# A nanobody interface on actinodefensin-associated protein B

The surface of actinodefensin-associated protein B that this nanobody covers consists of largely nonpolar strands, with neighboring helices and loops. Every structure and binding effect described here comes from computation, not measurement.

Target sequence: MTAPARNPSGRFVLGPRVRLTWLPFGGAVLLNEKTLALAECVEEDAAVMGRLLAGERPDPGDPDVRRVVRDLLTSQWLVVTDEAK

Starting nanobody: EVQLVESGGGLVQPGGSLRLSCAASGFTFSSYFMSWVRQAPGKGLEWIGVILRDGEALYNPSLKSLVTISRDNSKNTLYLQMNSLRAEDTATYYCAREKVGGIGGPLSGFDIWGQGTTVTVSS

This is the structural model for those sequences.
């Protein structure tokens, strides 16, 4: 077993001008208010996102968590901040 | 088969109000996000906002104070309420069906459009 993948050192927060709307039966919608881009986050991925925003560190051994973190960061739905919140 | 038909446009004085309707047919209306978009004469398209399946609406921040989007899924109808209208709100108003991807997918877009309804705000 190799050492776990390195987690980001900061806290996950919503990207600039990103609005998050939770859906009543699970899932979420993300809107970038500057670019007007929309994304729908299915229930399982929204649960991962919620835990990240609550300050939980991602499990580097879970490939679904790794994918969700990658996708959220690559498209700047989330960013990592140096400041603890 | 799949159609969106806007109505309710017309001439209105500055400061007035207007409610536009969009009748949907040929698809399961309640399963889709729906958007309003407008185009002023000689200008590009301007997104107004999107309404989610559950009726919550998200707006272009520059237009948020002027408009309210609603839907009646039992009537397959999308609505746009506009208040305090100004001359710069003169445009053709379109409803559109929103195609929304996942967090790692391509950007959202519109796959079905109506023909538009024209609103003229004139003093």
């Amino acid at each position: 077993m190799t050492a776990p993948a390195r987690n980001p050192s900061g806290r996950f927060v919503l990207g600039p001008r990103v609005r998050l709307t939770w859906l009543p039966f699970g899932g979420a919608v993300l809107l970038n208010e500057k670019t007007l881009a929309l994304a729908e986050c299915v229930e399982e991925d929204a649960a991962v996102m919620g835990r990240l925003l609550a300050g939980e560190r991602p499990d580097p051994g879970d490939p679904d968590v790794r994918r969700v973190v990658r996708d959220l960061l690559t498209s700047q739905w989330l960013v990592v901040t140096d400041e603890a919140k | 088969e799949v159609q969106l038909v806007e109505s309710g446009g017309g001439l209105v004085q500055p400061g007035g109000s207007l409610r536009l309707s969009c009748a949907a047919s040929g698809f399961t209306f309640s399963s889709y996000f729906m958007s309003w978009v407008r185009q002023a004469p000689g200008k590009g398209l301007e997104w107004i906002g999107v309404i989610l399946r559950d009726g919550e609406a998200l707006y272009n921040p520059s237009l948020k104070s002027l408009v309210t989007i609603s839907r009646d899924n039992s009537k397959n109808t999308l609505y746009l309420q506009m208040n305090s209208l100004r001359a710069e709100d003169t445009a053709t108003y379109y409803c559109a069906r929103e195609k929304v991807g996942g967090i790692g997918g391509p950007l959202s877009g519109f796959d079905i459009w109506g023909q538009g309804t024209t609103v003229t705000v004139s003093s």

Numbering is sequential along each chain and follows no antibody scheme. Initially, binder F33, W47, V50, L52 and L58 cover target V29, L31, L36 and L38, while binder R53 pairs with target E40. CDR3 follows the target strand from L38 to E40 and places I103 among target C41, V68, D71, L72 and W77. Each variant is compared with its parent, the best design so far.

## 1. L58Y/V100S

The interface after L58Y/V100S is predicted to be far less stable. In the parent, L58 in CDR2 rests on target L31, and V100 in CDR3 on target L38, A39 and E40. The variant cannot be placed reliably, so added bulk at one site and lost hydrophobicity at the other both remain possible causes.

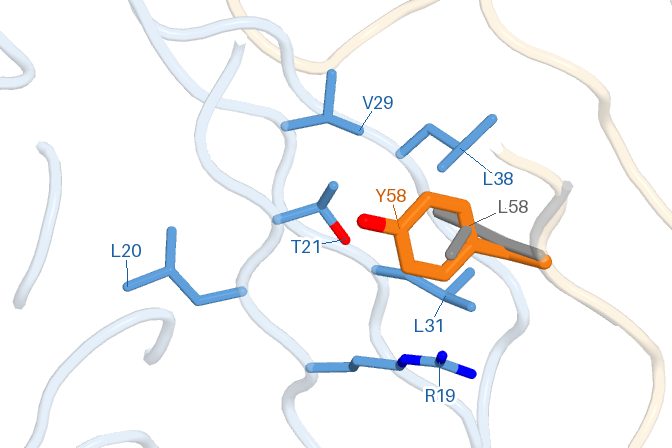
L58Y overlaid on the parent's pose, with the old side chain gray, the new one orange, and target R19, L20, T21, V29, L31 and L38 blue. Each close-up shows one of several predicted models, with close polar atoms joined by dashes; the text follows the consensus of the predictions, so the two can differ.

## 2. K99L/L107K

Modeled next is K99L/L107K, which appears to enhance binding. Neither new CDR3 residue touches the target consistently, and the former L107 only grazes target A37. Binder N60 gains packing on target L36 while binder E98 loosens from target L38, which does not clearly explain the improvement. Both mutations are carried forward.

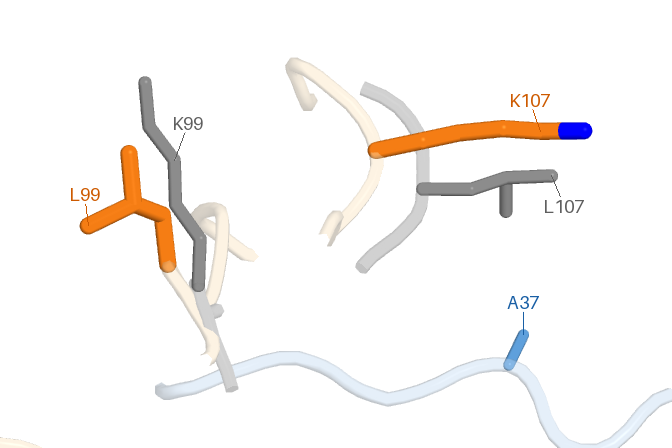
K99L/L107K, shown with target A37.

## 3. F33N/V50I

The F33N/V50I variant is predicted to bind far more weakly than the parent. Beforehand, F33 in CDR1 covers target V29, and V50 in CDR2 meets target L38. Asparagine may strip away nonpolar cover and isoleucine may crowd its neighbors, but no dependable structure is available to check either idea.

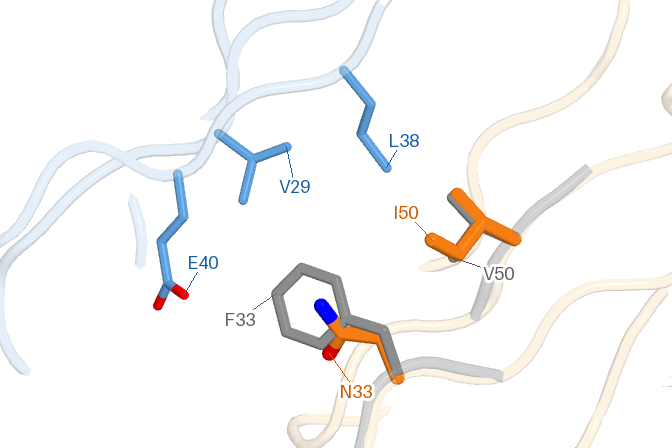
F33N/V50I overlaid on the parent's pose, with target V29, L38 and E40.

## 4. G102T

Placed in the parent, G102T seems unfavorable to predicted binding. Glycine and threonine at this CDR3 position both only skim target A39 and E40, and binder D54 gains packing on target P24. These contacts do not explain the loss.

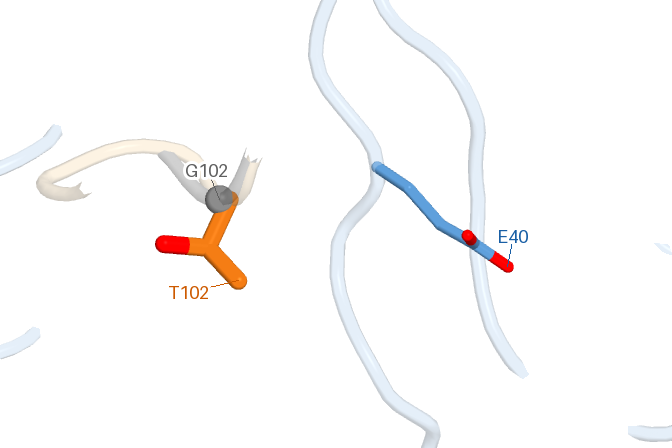
G102T beside target E40.

## 5. G104A/K107L

After G104A/K107L, the modeled interface is much less stable. In the parent's CDR3, G104 lightly touches target D71 and K107 has no lasting partner; the variant's placement is uncertain. Because the starting design accommodates L107, suspicion falls on the loss of glycine, although the two effects are not separated.

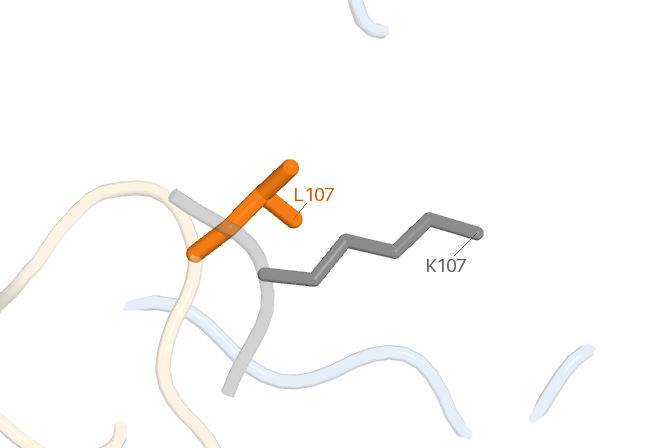
K107L overlaid on the parent's pose, with no target residue near enough to draw.

## 6. G102N/I103M

In the model, G102N/I103M appears to impair binding severely. Binder N102 stays peripheral. M103 keeps the backbone hydrogen bonds to target S75 and W77 and reaches target D45, but gives up isoleucine's packing against target D71 and W77. A flexible, unbranched chain may fill this pocket less well, though N102 could share the blame.

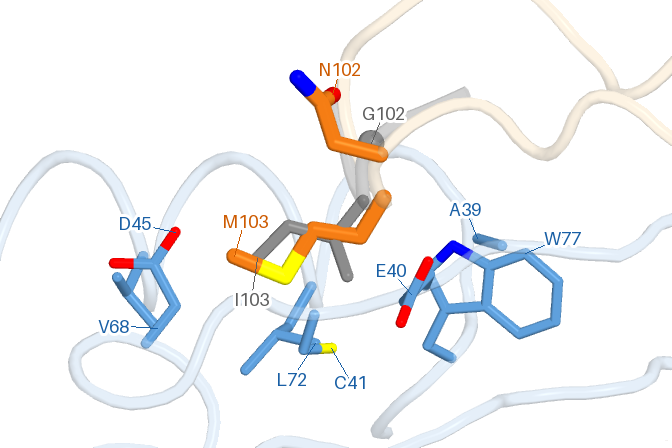
G102N/I103M with target A39, E40, C41, D45, V68, L72 and W77.

## 7. D54M/I103Y

The D54M/I103Y variant is expected to be a weaker binder than the parent. M54 in CDR2 merely brushes target P24 and F25. Binder Y103 gains hydrogen bonds to target D45 and R67 but loses packing on V68 and W77, and binder S108 loses its bond to the target L38 backbone. The new polar contacts apparently fail to repay these losses.

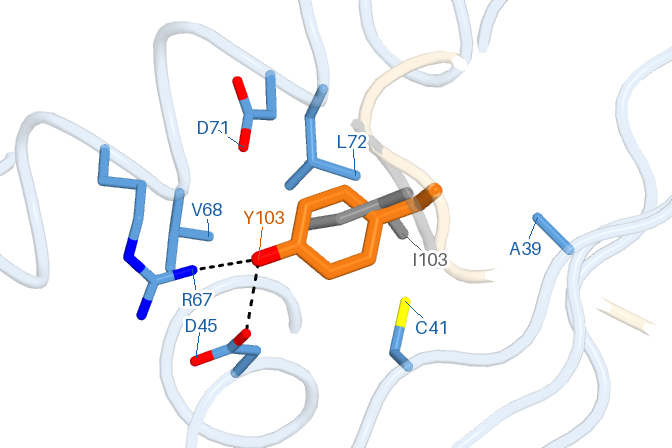
I103Y among target A39, C41, D45, R67, V68, D71 and L72.

## 8. L52I/R53N

It seems from the prediction that L52I/R53N is highly unfavorable to binding. In the parent's CDR2, L52 lies against target V29 and R53 forms a salt bridge with target E40. Neutral asparagine cannot preserve that charge pair, a plausible cost, but the variant has no trustworthy pose and isoleucine's different branching may also matter.

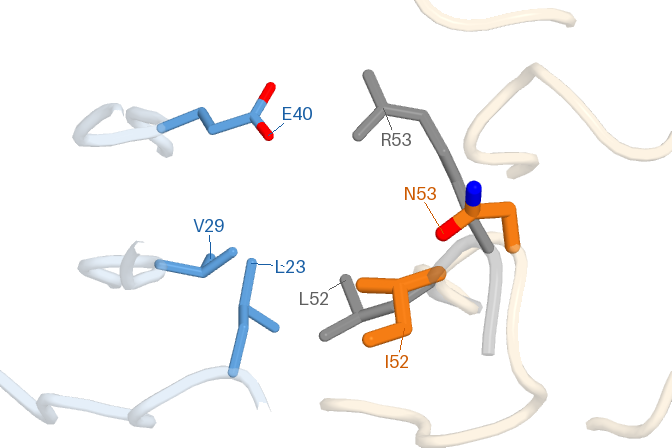
L52I/R53N overlaid on the parent's pose, with target L23, V29 and E40.

## 9. G104K

The computed interface after G104K is far less stable. Lysine presses against target D71, which glycine hardly reaches, and its backbone bonds to target S75. However, binder S108 loses its hydrogen bond to target L38, and binder N60 leaves target L36. Glycine may permit a loop shape that a side chain disturbs.

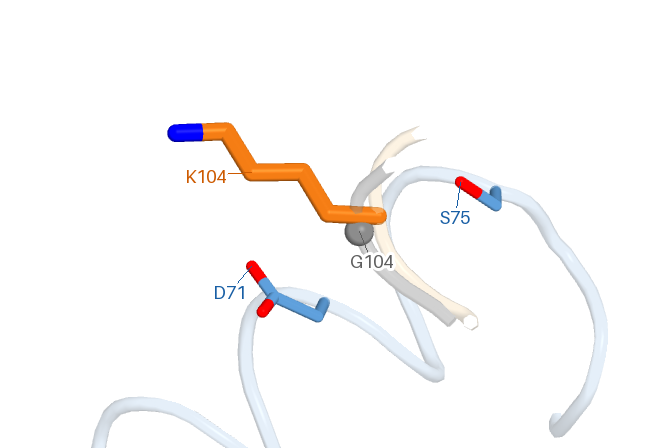
G104K beside target D71 and S75.

## 10. L58N

The mutation modeled here, L58N, appears to impair binding greatly. In this parent, leucine sits loosely over target R19, T21, V29, L31 and L38. Asparagine contacts R19 and hydrogen-bonds to T21, but an amide is probably poor cover for the nonpolar remainder of the patch.

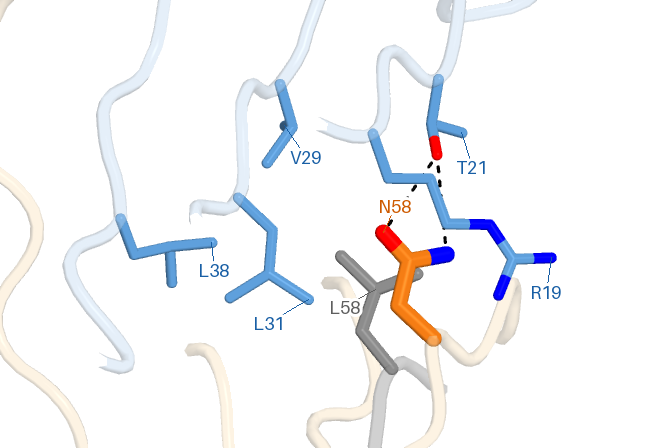
L58N with target R19, T21, V29, L31 and L38.

## 11. L58F

The L58F variant is predicted to be a much weaker binder than the parent. The ring packs more closely than leucine on target T21, V29 and L31, while binder N60 loses target L36, as it does with L58N. The contacts give no clear cause, but together these variants suggest that both size and polarity matter here.

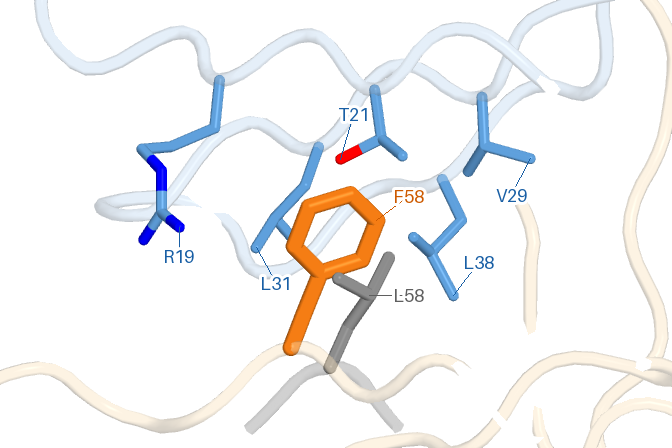
L58F with target R19, T21, V29, L31 and L38.

## 12. E98N

Introduced into the parent, E98N seems favorable to computed binding. Asparagine at this CDR3 position settles against target L38, which glutamate scarcely touches. Binder G101 gains a backbone hydrogen bond with L38, and binder F33 and P106 gain packing on target E40 and S75, respectively, although binder V50, N60 and I103 lose some packing. Removing a charge beside a leucine may let the loop seat better. This variant becomes the parent.

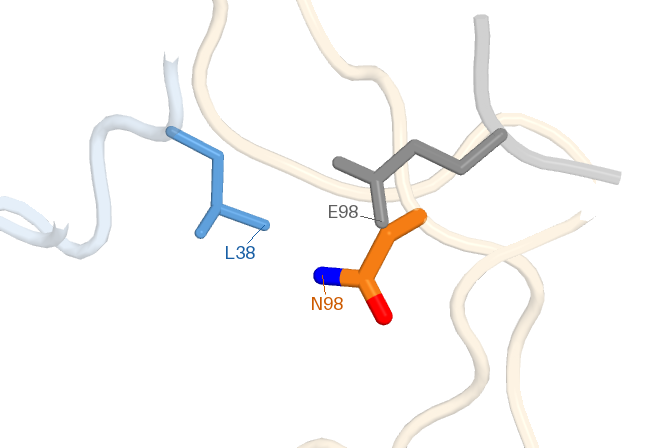
E98N beside target L38.

## 13. G101V/K107E

With G101V/K107E, the interface is expected to be far less stable. In the current parent, binder G101 and K107 both make backbone hydrogen bonds with target L38. Neither replacement does: V101 keeps only the bond to target E40, and E107 just grazes target T35 and A37. Disrupted pairing along the strand is a likely cause, attributable to either mutation or both.

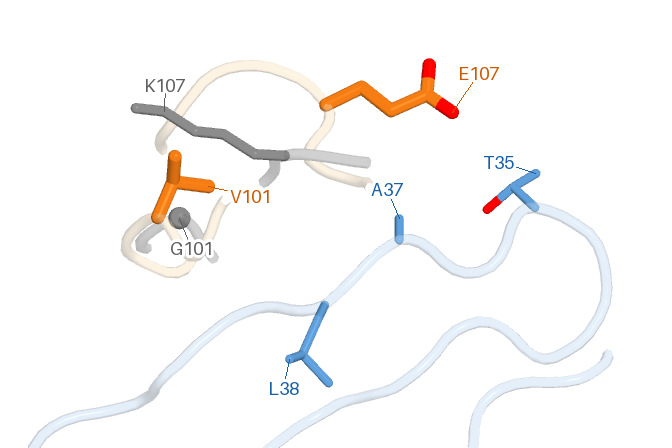
G101V/K107E with target T35, A37 and L38.

## 14. L99I/G104V

When modeled, L99I/G104V appears to weaken binding sharply. Binder I99 loses leucine's faint contact with target L38, while V104 now leans on target D71. Elsewhere, binder G101 loses its bond to target L38, I103 leaves target V68, and P106 leaves target S75. This again fits a need for glycine at 104, without excluding an effect of I99.

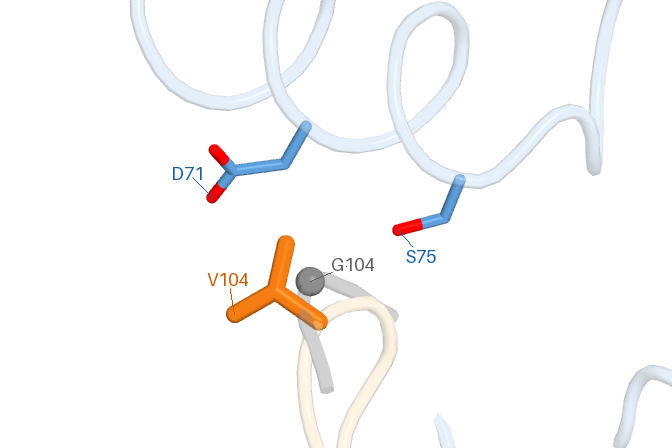
G104V beside target D71 and S75.

## 15. G102W/I103W

The G102W/I103W variant is computed to bind far more weakly than the parent. Binder G102 originally skirts target A39 and E40, and I103 fits among target C41, V68, D71 and L72. Adjacent tryptophans are plausibly too bulky, though no reliable bound arrangement emerges to show it.

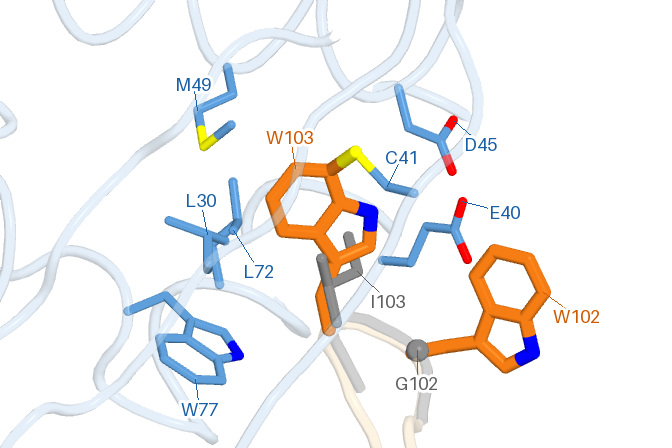
G102W/I103W with target L30, E40, C41, D45, M49, L72 and W77.

## 16. G102T/S108A

It seems that G102T/S108A favors binding in the model. Binder A108 exchanges serine's hydrogen bond to the target A37 backbone for packing on that residue, and binder I103 regains packing on target W77. T102 remains marginal to the interface. Since G102T alone is unfavorable in an earlier parent, alanine's nonpolar fit is an attractive explanation, but it is not tested alone. Both mutations are retained.

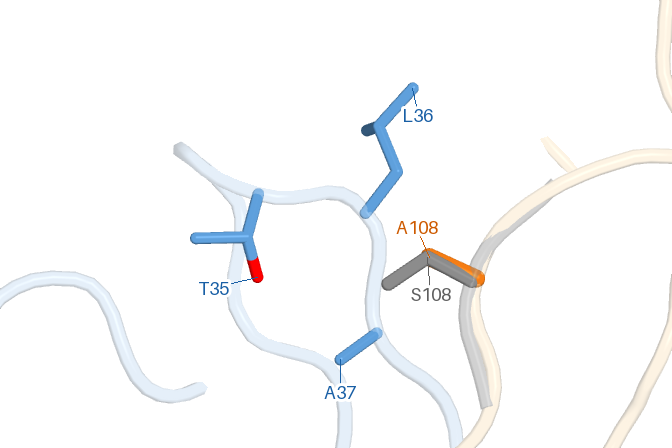
S108A with target T35, L36 and A37.

## 17. V100W/T102M

The predicted interface after V100W/T102M is much less stable. Binder W100 keeps target L38 and E40 but loses valine's contact with A39, while binder M102 extends onto target E40 and V42. Binder F33 also loses E40. The larger side chains may prevent a close fit along the strand.

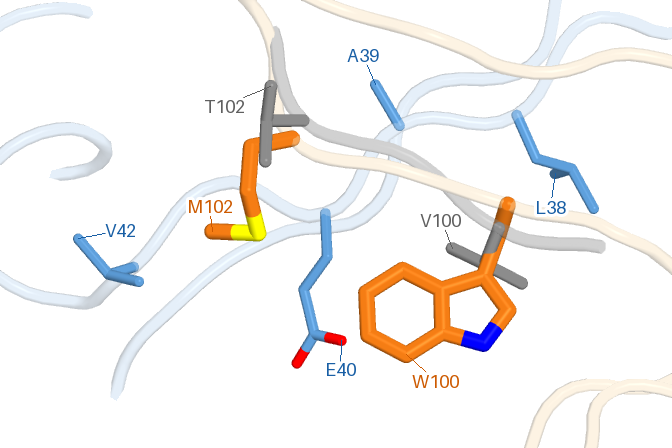
V100W/T102M with target L38, A39, E40 and V42.

## 18. T102I/I103L

As modeled, T102I/I103L appears to leave binding about the same. Binder I102 stays at the edge of the site. L103 retains packing on target C41 and L72 and backbone bonds to S75 and W77, despite losing packing on V68, D71 and W77. Another branched aliphatic residue thus seems tolerable, at least alongside I102. The parent is kept.

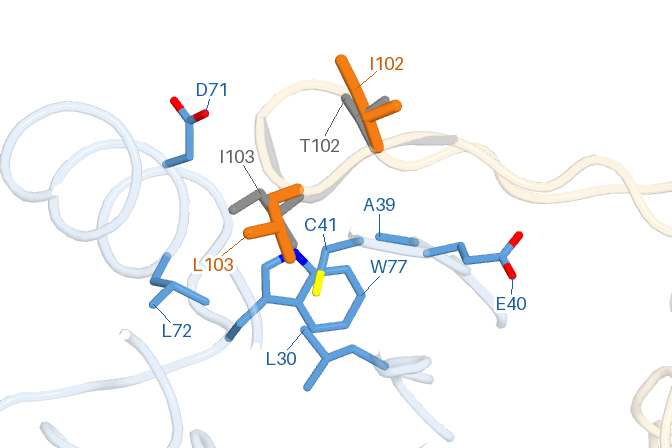
T102I/I103L with target L30, A39, E40, C41, D71, L72 and W77.

## 19. L99K/A108S

The L99K/A108S variant is a far weaker predicted binder than the parent. Both mutations restore starting residues. Binder position 99 only brushes target L38 either way, whereas S108 loses alanine's packing on target A37, and binder L58 leaves target R19. The result supports keeping L99 and A108 without apportioning their value.

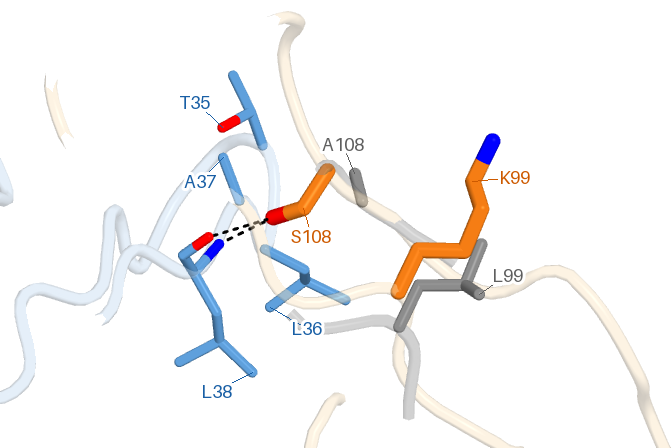
L99K/A108S with target T35, L36, A37 and L38.

## What the predictions favor

The best design is variant 16, which carries E98N/K99L/G102T/L107K/S108A. It is predicted to bind far better than the starting nanobody, and its interface is modeled with confidence.

Final sequence: EVQLVESGGGLVQPGGSLRLSCAASGFTFSSYFMSWVRQAPGKGLEWIGVILRDGEALYNPSLKSLVTISRDNSKNTLYLQMNSLRAEDTATYYCARNLVGTIGGPKAGFDIWGQGTTVTVSS

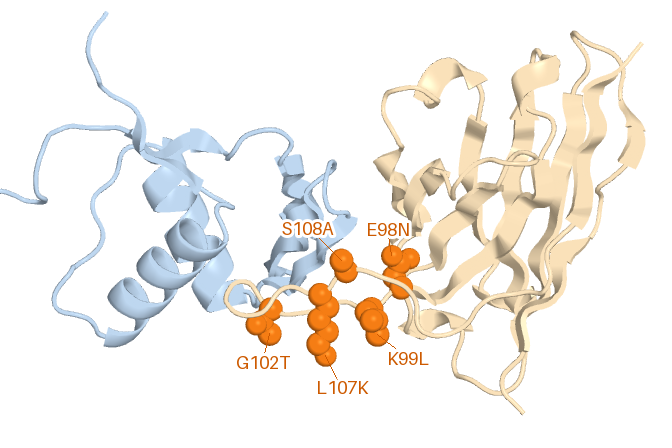
The final complex, with the target pale blue, the binder pale orange, and side chains that differ from the start as orange spheres.

The predictions favor a CDR3 that lies closely along the target strand from A37 to E40. Binder G101 and K107 supply backbone hydrogen bonds, supported by neutral N98 and the small nonpolar V100 and A108. Position 103 suits a branched aliphatic side chain in the pocket around target C41 and L72, followed by glycine at 104. Outside CDR3, the favored binder keeps aromatic F33 and W47 and leucines 52 and 58 over the nonpolar strands, with positive R53 opposite target E40, although only L58 among these is varied alone.

The same predictions argue against an acidic residue at binder position 98, a side chain at 104, and an amide or aromatic ring at 58. Paired mutations also caution against aromatic bulk at 100 or 103 and against replacing G101. Added contacts generally do not help when they cost the backbone bonds along the target strand.